The target is a YCII-related domain-containing protein from Gammaproteobacteria.

Target sequence: MDYFAIVCFDVAESADGRAKAGEEHRQRLRDLEAEGRLLTAGPLPRTDAYGRITEGYQGSIIIAAFDSLESARQWAKVDPYNAEGVYMETAVYPYKKVF

Starting nanobody, numbered sequentially: QVQLVESGGGLVQAGGSLRLSCAASGSTSNIEAMGWYRQAPGKQRELVAAIMSDGSTRYADSVKGRFTISRGNAKNTVYLQMNSLSVEDTAVYYCAAIVELPTSSPYIIRYEEYWGQGTQVTVSS

Structure prediction before any mutation:
Amino acid sequence: MDYFAIVCFDVAESADGRAKAGEEHRQRLRDLEAEGRLLTAGPLPRTDAYGRITEGYQGSIIIAAFDSLESARQWAKVDPYNAEGVYMETAVYPYKKVF
Amino acid sequence: QVQLVESGGGLVQAGGSLRLSCAASGSTSNIEAMGWYRQAPGKQRELVAAIMSDGSTRYADSVKGRFTISRGNAKNTVYLQMNSLSVEDTAVYYCAAIVELPTSSPYIIRYEEYWGQGTQVTVSS
């Protein structure tokens, strides 16, 4: 397995969907962690016009191990956040852990 | 381009059942999720049930054990079987689909959301 960086970008008003599907979303990450496949994950806070962190989220980053780019893509596509319309776009790239 | 057409709504007595249908047409090969939302007067729209492209399902807590989402063999039709209906289930029910848009990059997944016009479900006591 190789690491992949999964960078997700939220729609403008994602807070309700994140609240409703958040537990199921986190459970998928806990399943990866239990298999030793999760390097890190976290949401991306929003910022104001001056770059200060504010309430809410604009995205997520997940770095985890998969057999291939396609398996990482398929895992990303079935995220429960998709049923709530949370993400508008996801980027999936191979990742090398150097540190 | 995806079009969604709901059917099966109507008036039903408490304790009764209804089955909603939603047929997707157009560019349906890239549908990643389909589901049902509902909105009662004065309330926020909420997810009722969804089915993902891998067949996994999600339900609102208020409908678990009473409602069942399923998909037709061609994967472009979904059904919502609603049993043991109560007056609290009265709402407009909307079909929705999440579609993967084509991109020029194998590294990018882009989504778009499509909605039906809604069908009224009214549960009388």

All structures and binding effects here are model predictions, so experiments might show something different.

Step 1 made two CDR3 edits, I109L and E113H. Benchmarked against the starting baseline, the variant ranked lower for predicted binding. Like isoleucine, L109 lay against target R73, K77 and T90 and kept the backbone hydrogen bond to T90. H113 sat more firmly on target G85 than the glutamate had, and binder I98 reached target A83. These contacts did not explain the drop.

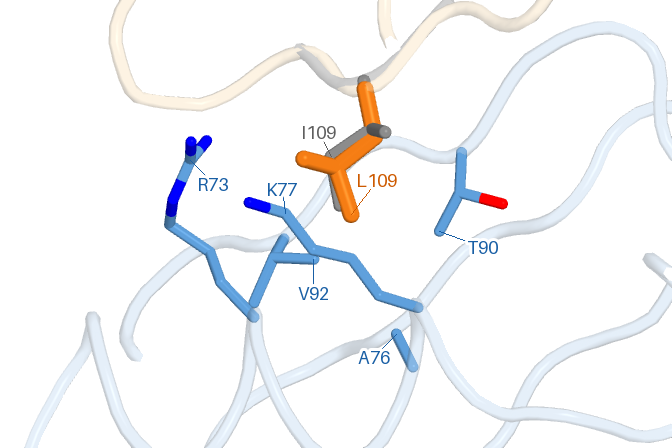
I109L near target R73, K77 and T90, with the old side chain gray, the new one orange and target residues blue. Only one of the repeated predictions is pictured each time, with dashes for its possible hydrogen bonds; the text counts only contacts that most of the models share.

Step 2 checked I98R with I109L in silico, and it looked like a downgrade. In CDR3, I98 had only grazed target N82, whereas arginine hydrogen-bonded to the backbones of target N82 and Y87. L109 kept the existing contacts. However, binder Y111 lost its contact with target N82 and its backbone bond to M88, which may have outweighed the gains.

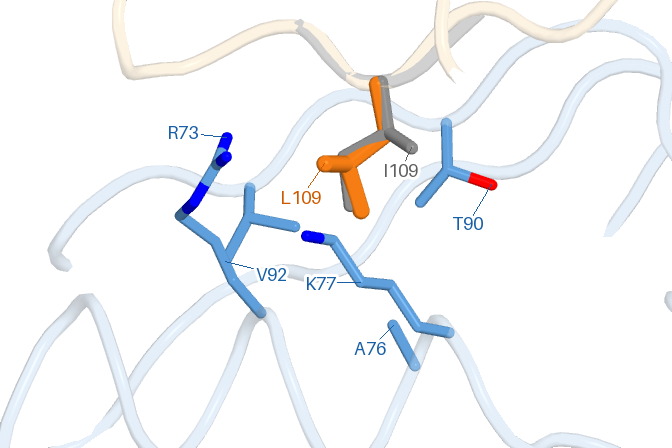
I109L among target R73, A76, K77, T90 and V92.

Step 3, D54G with R110Y, sharply weakened predicted affinity. Glycine removed a CDR2 contact with target V78. In CDR3, tyrosine still touched target E89 but, being uncharged, could not replace the arginine's salt bridge. Binder R58 also stopped resting against target E24. Either edit could have been responsible.

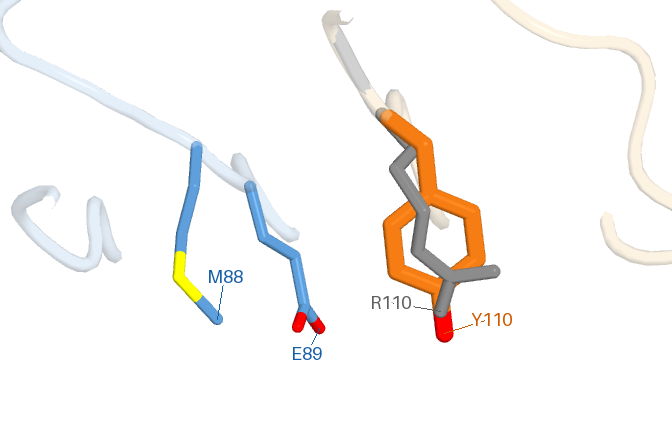
R110Y beside target M88 and E89.

Step 4 combined I108P and I109L in CDR3, and ranked far below the baseline for predicted binding. The complex could not be modelled reliably, leaving no new contacts to read. I108 had covered target E89 and A91, within a stretch whose backbone paired with a target strand. Proline fits such extended pairing poorly and may have distorted it.

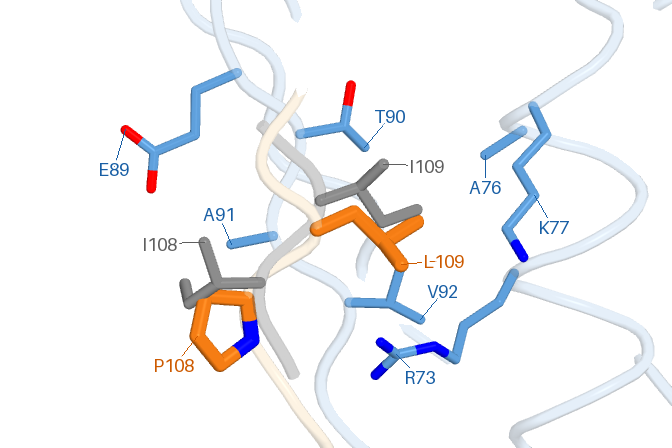
I108P and I109L with target R73, K77 and E89 through V92.

Step 5 put M52G and I98F through the calculation, and looked like a major downgrade. Again, no dependable binding arrangement emerged. Previously, CDR2's M52 had leaned on target V78, and I98 had skimmed target N82. Losing the methionine's hydrophobic surface while adding a bulky ring at 98 could have upset the fit at either site.

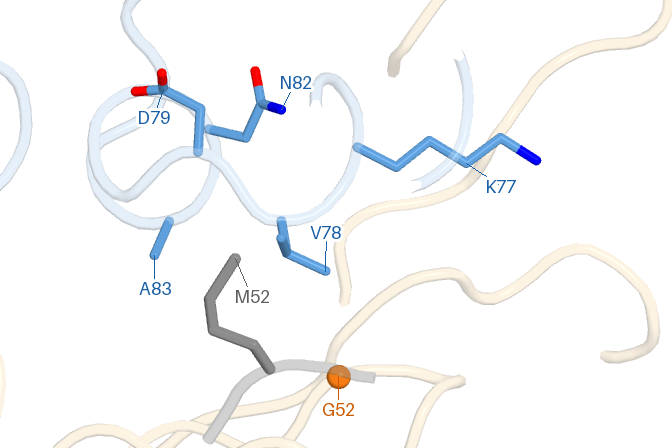
M52G with target K77, V78, N82 and A83.

For step 6, the single CDR3 edit Y107T weakened predicted affinity. Threonine preserved the backbone bond to target V92 and the contact with Y93, but lost the ring's packing against target L69 and V92. Binder P106 picked up L69, apparently without making up the difference. This hydrophobic patch seemed to need side-chain coverage as well as backbone pairing.

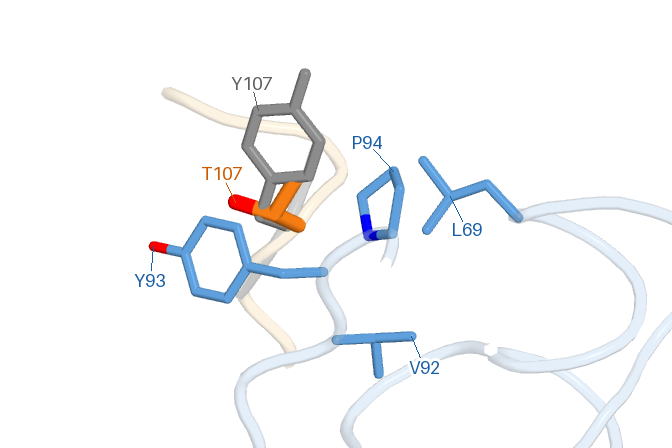
Y107T beside target L69, V92, Y93 and P94.

Step 7 paired R58Y with R110A, and ranked about level with the baseline for predicted binding, so neither was kept. CDR2's R58 had formed salt bridges with target E24 and E84, touched A21 and bonded to the K20 backbone. Tyrosine instead rested on target E24 and P80. A110 gave up the salt bridge to target E89, while binder I108 gained a backbone bond to target R73. Gains and losses may have cancelled.

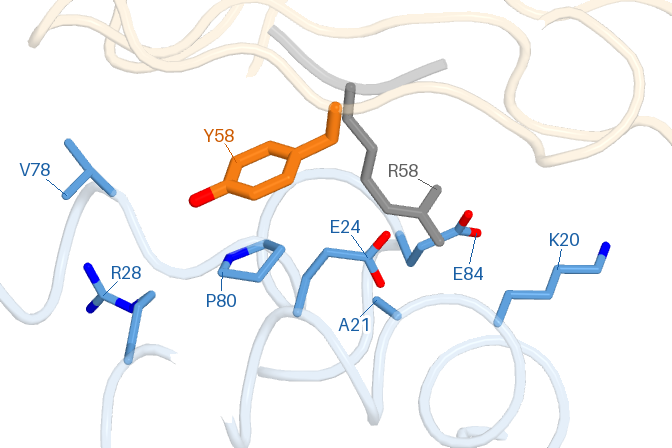
R58Y near target K20, E24, P80 and E84.

Step 8 checked I98F alone, which looked like a downgrade in silico. The ring exchanged a marginal contact with target N82 for packing against A83, and binder I108 gained a backbone bond to target R73. Nothing in those contacts accounted for the decline.

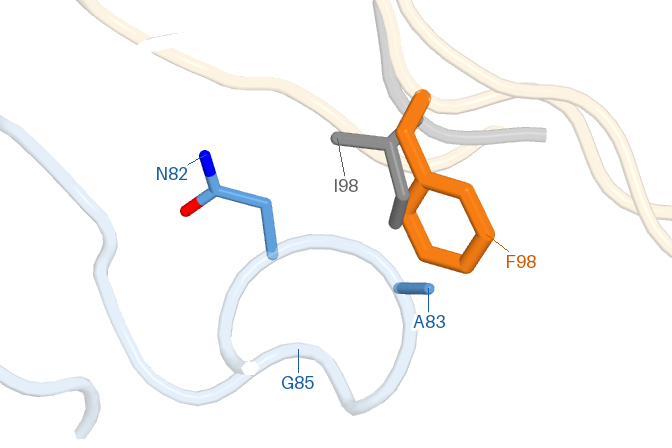
I98F beside target N82, A83 and G85.

In step 9, A50G with I108L reduced expected affinity. Glycine erased CDR2's faint touch on target A83. L108 kept target A91 and bonded through its backbone to R73, but no longer covered E89. Isoleucine's branching may suit this strand-like stretch better, although extra flexibility from the glycine could also have hurt.

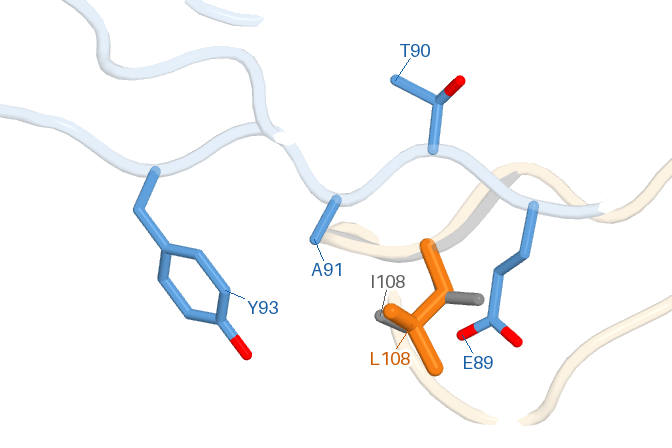
I108L near target E89, T90, A91 and Y93.

Step 10 was M52Y, which ranked below the baseline for modelled binding. Tyrosine retained target V78 and added A83, so a wider contact did not mean a better design. Perhaps flexible methionine followed this helical surface more comfortably than a rigid ring.

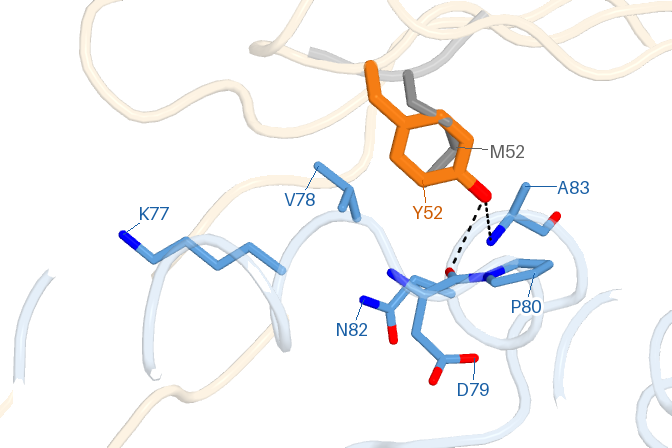
M52Y near target V78, P80 and A83.

Step 11 tested M52Y together with R58Y, and the computed result was a large downgrade. Y52 again met target V78 and A83. Y58 touched only target E24, giving up the arginine's salt bridges and its bond to target K20. The fall exceeded that of M52Y alone, suggesting that the two CDR2 rings could not both settle well.

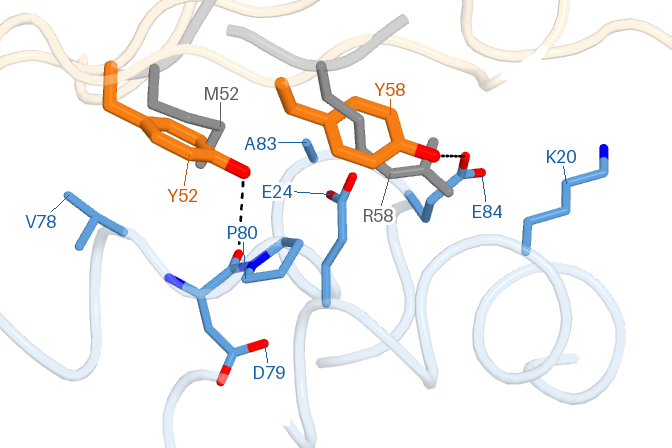
M52Y and R58Y with target E24, V78, A83 and E84.

Step 12, Y107K with I108H, greatly weakened predicted affinity. Lysine held the backbone bond to target V92 and the contact with Y93 but, like threonine earlier, lost the packing against L69 and V92. Histidine replaced packing against target E89 and A91 with hydrogen bonds to E89 and Y93. Polar side chains seemed a poor exchange for hydrophobic coverage along this strand.

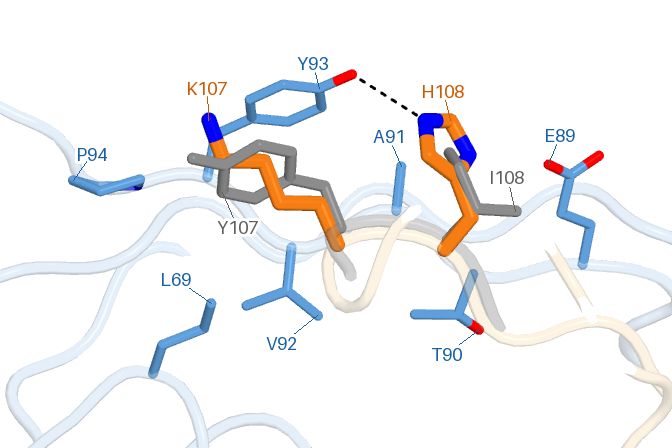
Y107K and I108H with target L69 and E89 through P94.

Step 13 isolated I98R, which ranked about equal to the baseline for predicted binding and was not retained. Arginine added hydrogen bonds to target N82 and the Y87 backbone, while binder R58 lost its packing against target E24. The cost of stripping water from a charged group may have offset the new bonds. This result also pointed to I109L, alone or in combination, as the liability in step 2.

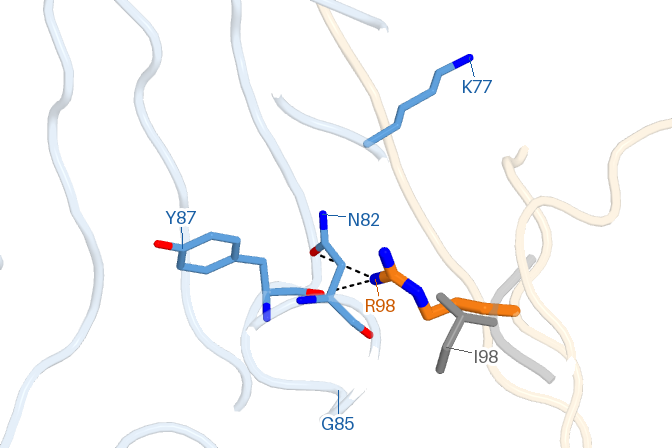
I98R near target K77, N82, G85 and Y87.

Step 14 checked E32D with E113R in silico, and it looked like an upgrade. In CDR1, the shorter aspartate stayed against target K77. E113 had hardly reached target G85, whereas arginine donated a hydrogen bond to the N82 backbone. That bond, and perhaps positive charge near an acidic part of the target, could explain the gain despite R58 losing its packing against target E24. Neither edit was tested alone, and both entered the baseline.

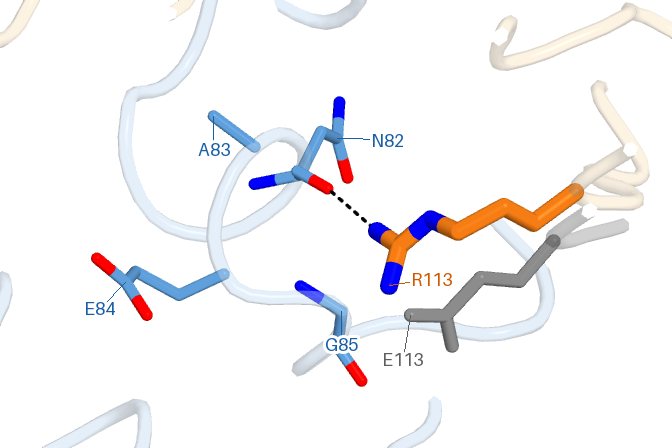
E113R beside target N82, A83, E84 and G85.

For step 15, A33R with I98Y left predicted affinity about where it was. CDR1's A33 had made no lasting contact, but arginine bonded to the target N82 backbone, and Y98 reached target M88. Meanwhile, binder D32 let go of target K77, and binder R58 lost target K20 and A21 while gaining P80. Contacts seemed mostly redistributed, and the baseline stood.

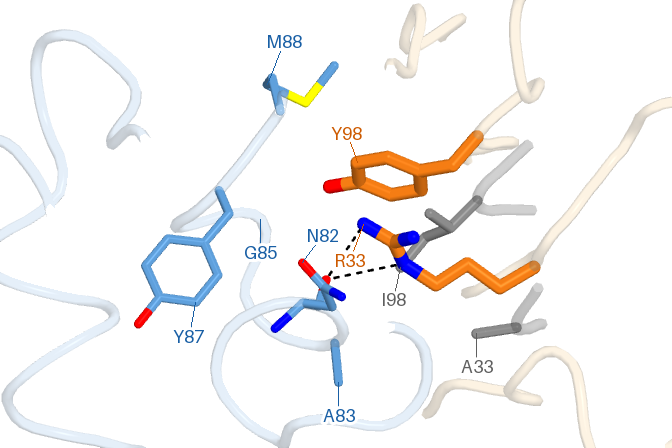
A33R and I98Y near target N82, Y87 and M88.

Step 16 made R58Y on its own, and it ranked above the baseline for predicted binding. Tyrosine surrendered the salt bridges but kept the bond to the target K20 backbone, hydrogen-bonded to E84 and nestled among A21, E24, P80 and E84. Binder framework K64 took over the salt bridge to target E24, and binder L47 reached target A83. The ring apparently added packing while leaving the polar partners satisfied. This fuller fit had been absent in steps 7 and 11, where the rest of the binder differed. R58Y was carried forward.

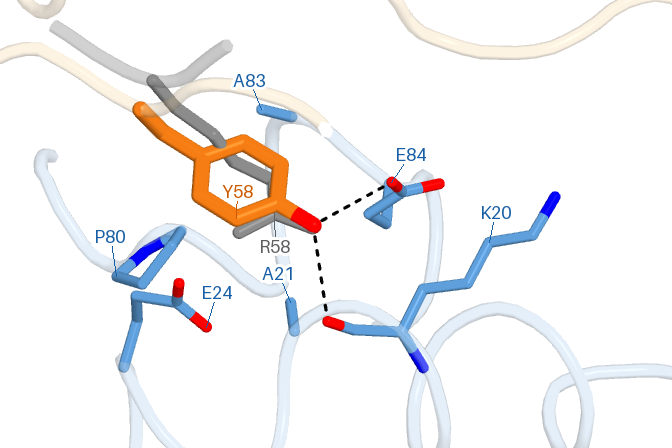
R58Y among target K20, A21, E24, P80 and E84.

Step 17 combined the reversion Y58R with I109T, and looked like a severe downgrade in silico. Arginine recovered its salt bridges but lost target P80, and the new contacts of binder K64 and L47 disappeared. T109 kept only its backbone bond to target T90, probably being too small and polar to cover the hydrocarbon stems of target R73 and K77. Binder E100 also lost its salt bridge to R73. Both edits plausibly contributed.

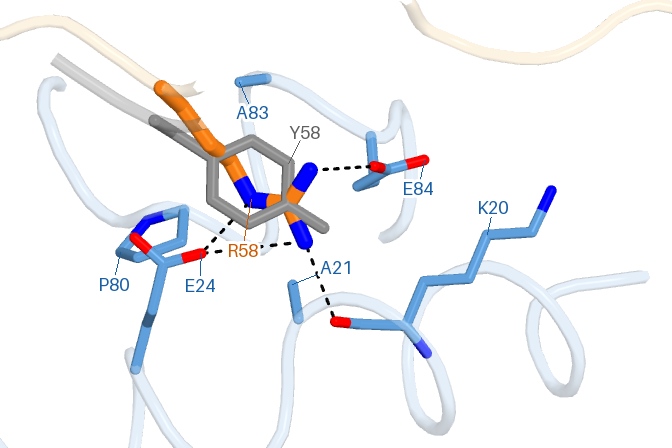
Y58R near target K20, E24, P80 and E84.

In step 18, the CDR3 edits E100D and P106G lowered predicted affinity. Aspartate retained the salt bridges to target R73 and K77, and glycine retained the backbone bond to R73. Binder Y107 and Y111 even gained contacts, so the interface offered no clear explanation. Replacing rigid proline with glycine may have made the loop costlier to order.

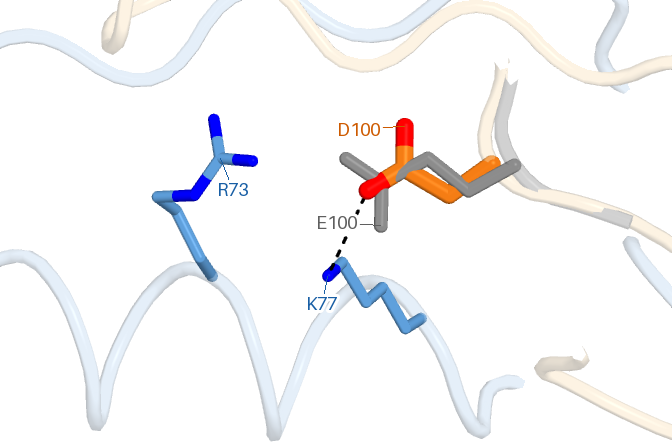
E100D with target R73 and K77.

Step 19 introduced A33T in CDR1 and T103S in CDR3. Benchmarked against the baseline, it ranked higher for predicted binding, and both edits were kept. T33 just brushed target K77, and position 103 had no consistent contact before or after. Binder R110 added packing against target E89, and binder Y111 against target K77, while the backbone bonds from I108 to target R73 and Y111 to target M88 were lost. With such mixed changes, the benefit may have come indirectly through loop shape.

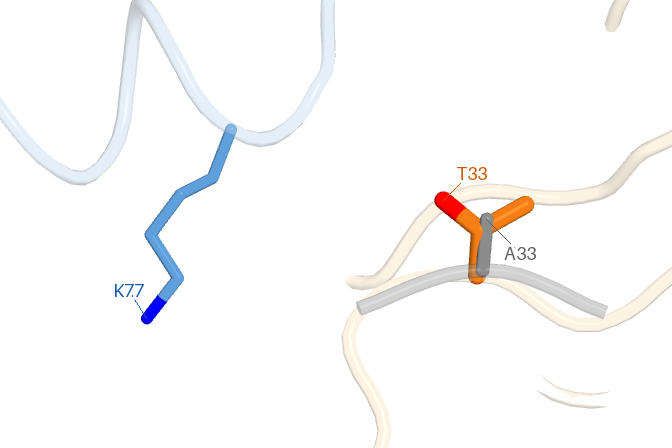
A33T beside target K77.

The best design was that of step 19, carrying E32D, A33T, R58Y, T103S and E113R. It ranked far above the start for predicted binding, with a confidently modelled interface.

Final sequence: QVQLVESGGGLVQAGGSLRLSCAASGSTSNIDTMGWYRQAPGKQRELVAAIMSDGSTYYADSVKGRFTISRGNAKNTVYLQMNSLSVEDTAVYYCAAIVELPSSSPYIIRYERYWGQGTQVTVSS

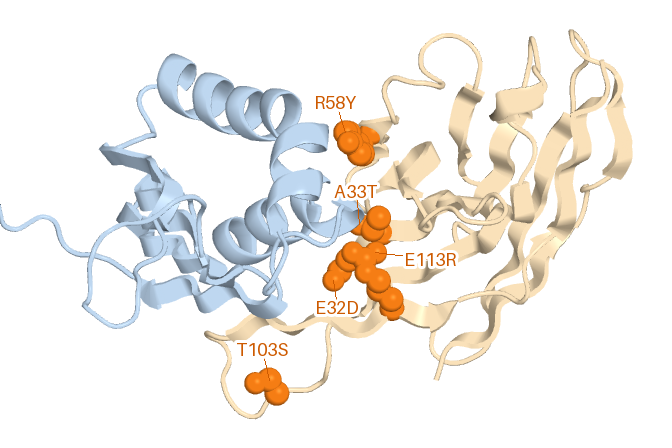
The final complex, with the target pale blue, the binder pale orange and side chains changed from the start as orange spheres.

Overall, the predictions favored a CDR3 that paired its backbone with target T90 and V92 and covered the surrounding surface. That meant an aromatic Y107 against target L69, V92 and Y93, plus branched, hydrophobic isoleucines at binder 108 and 109. Complementary charges surrounded this core: binder D32 and E100 faced target K77, E100 also met target R73, and binder R110 met target E89. Binder R113 supplied a long hydrogen-bond donor to the target N82 backbone. In CDR2, the preferred combination was flexible M52 and D54 against target V78, with Y58 both packing and hydrogen-bonding between the target helices.

The predictions disfavored a ring at binder 52 and losing the ring at 107, and larger residues at 98 brought no gain. Variants that introduced glycine or replaced either of the isoleucines at 108 and 109 all fared worse, although those edits always came in pairs. Extra contacts alone were an unreliable guide to better predicted binding.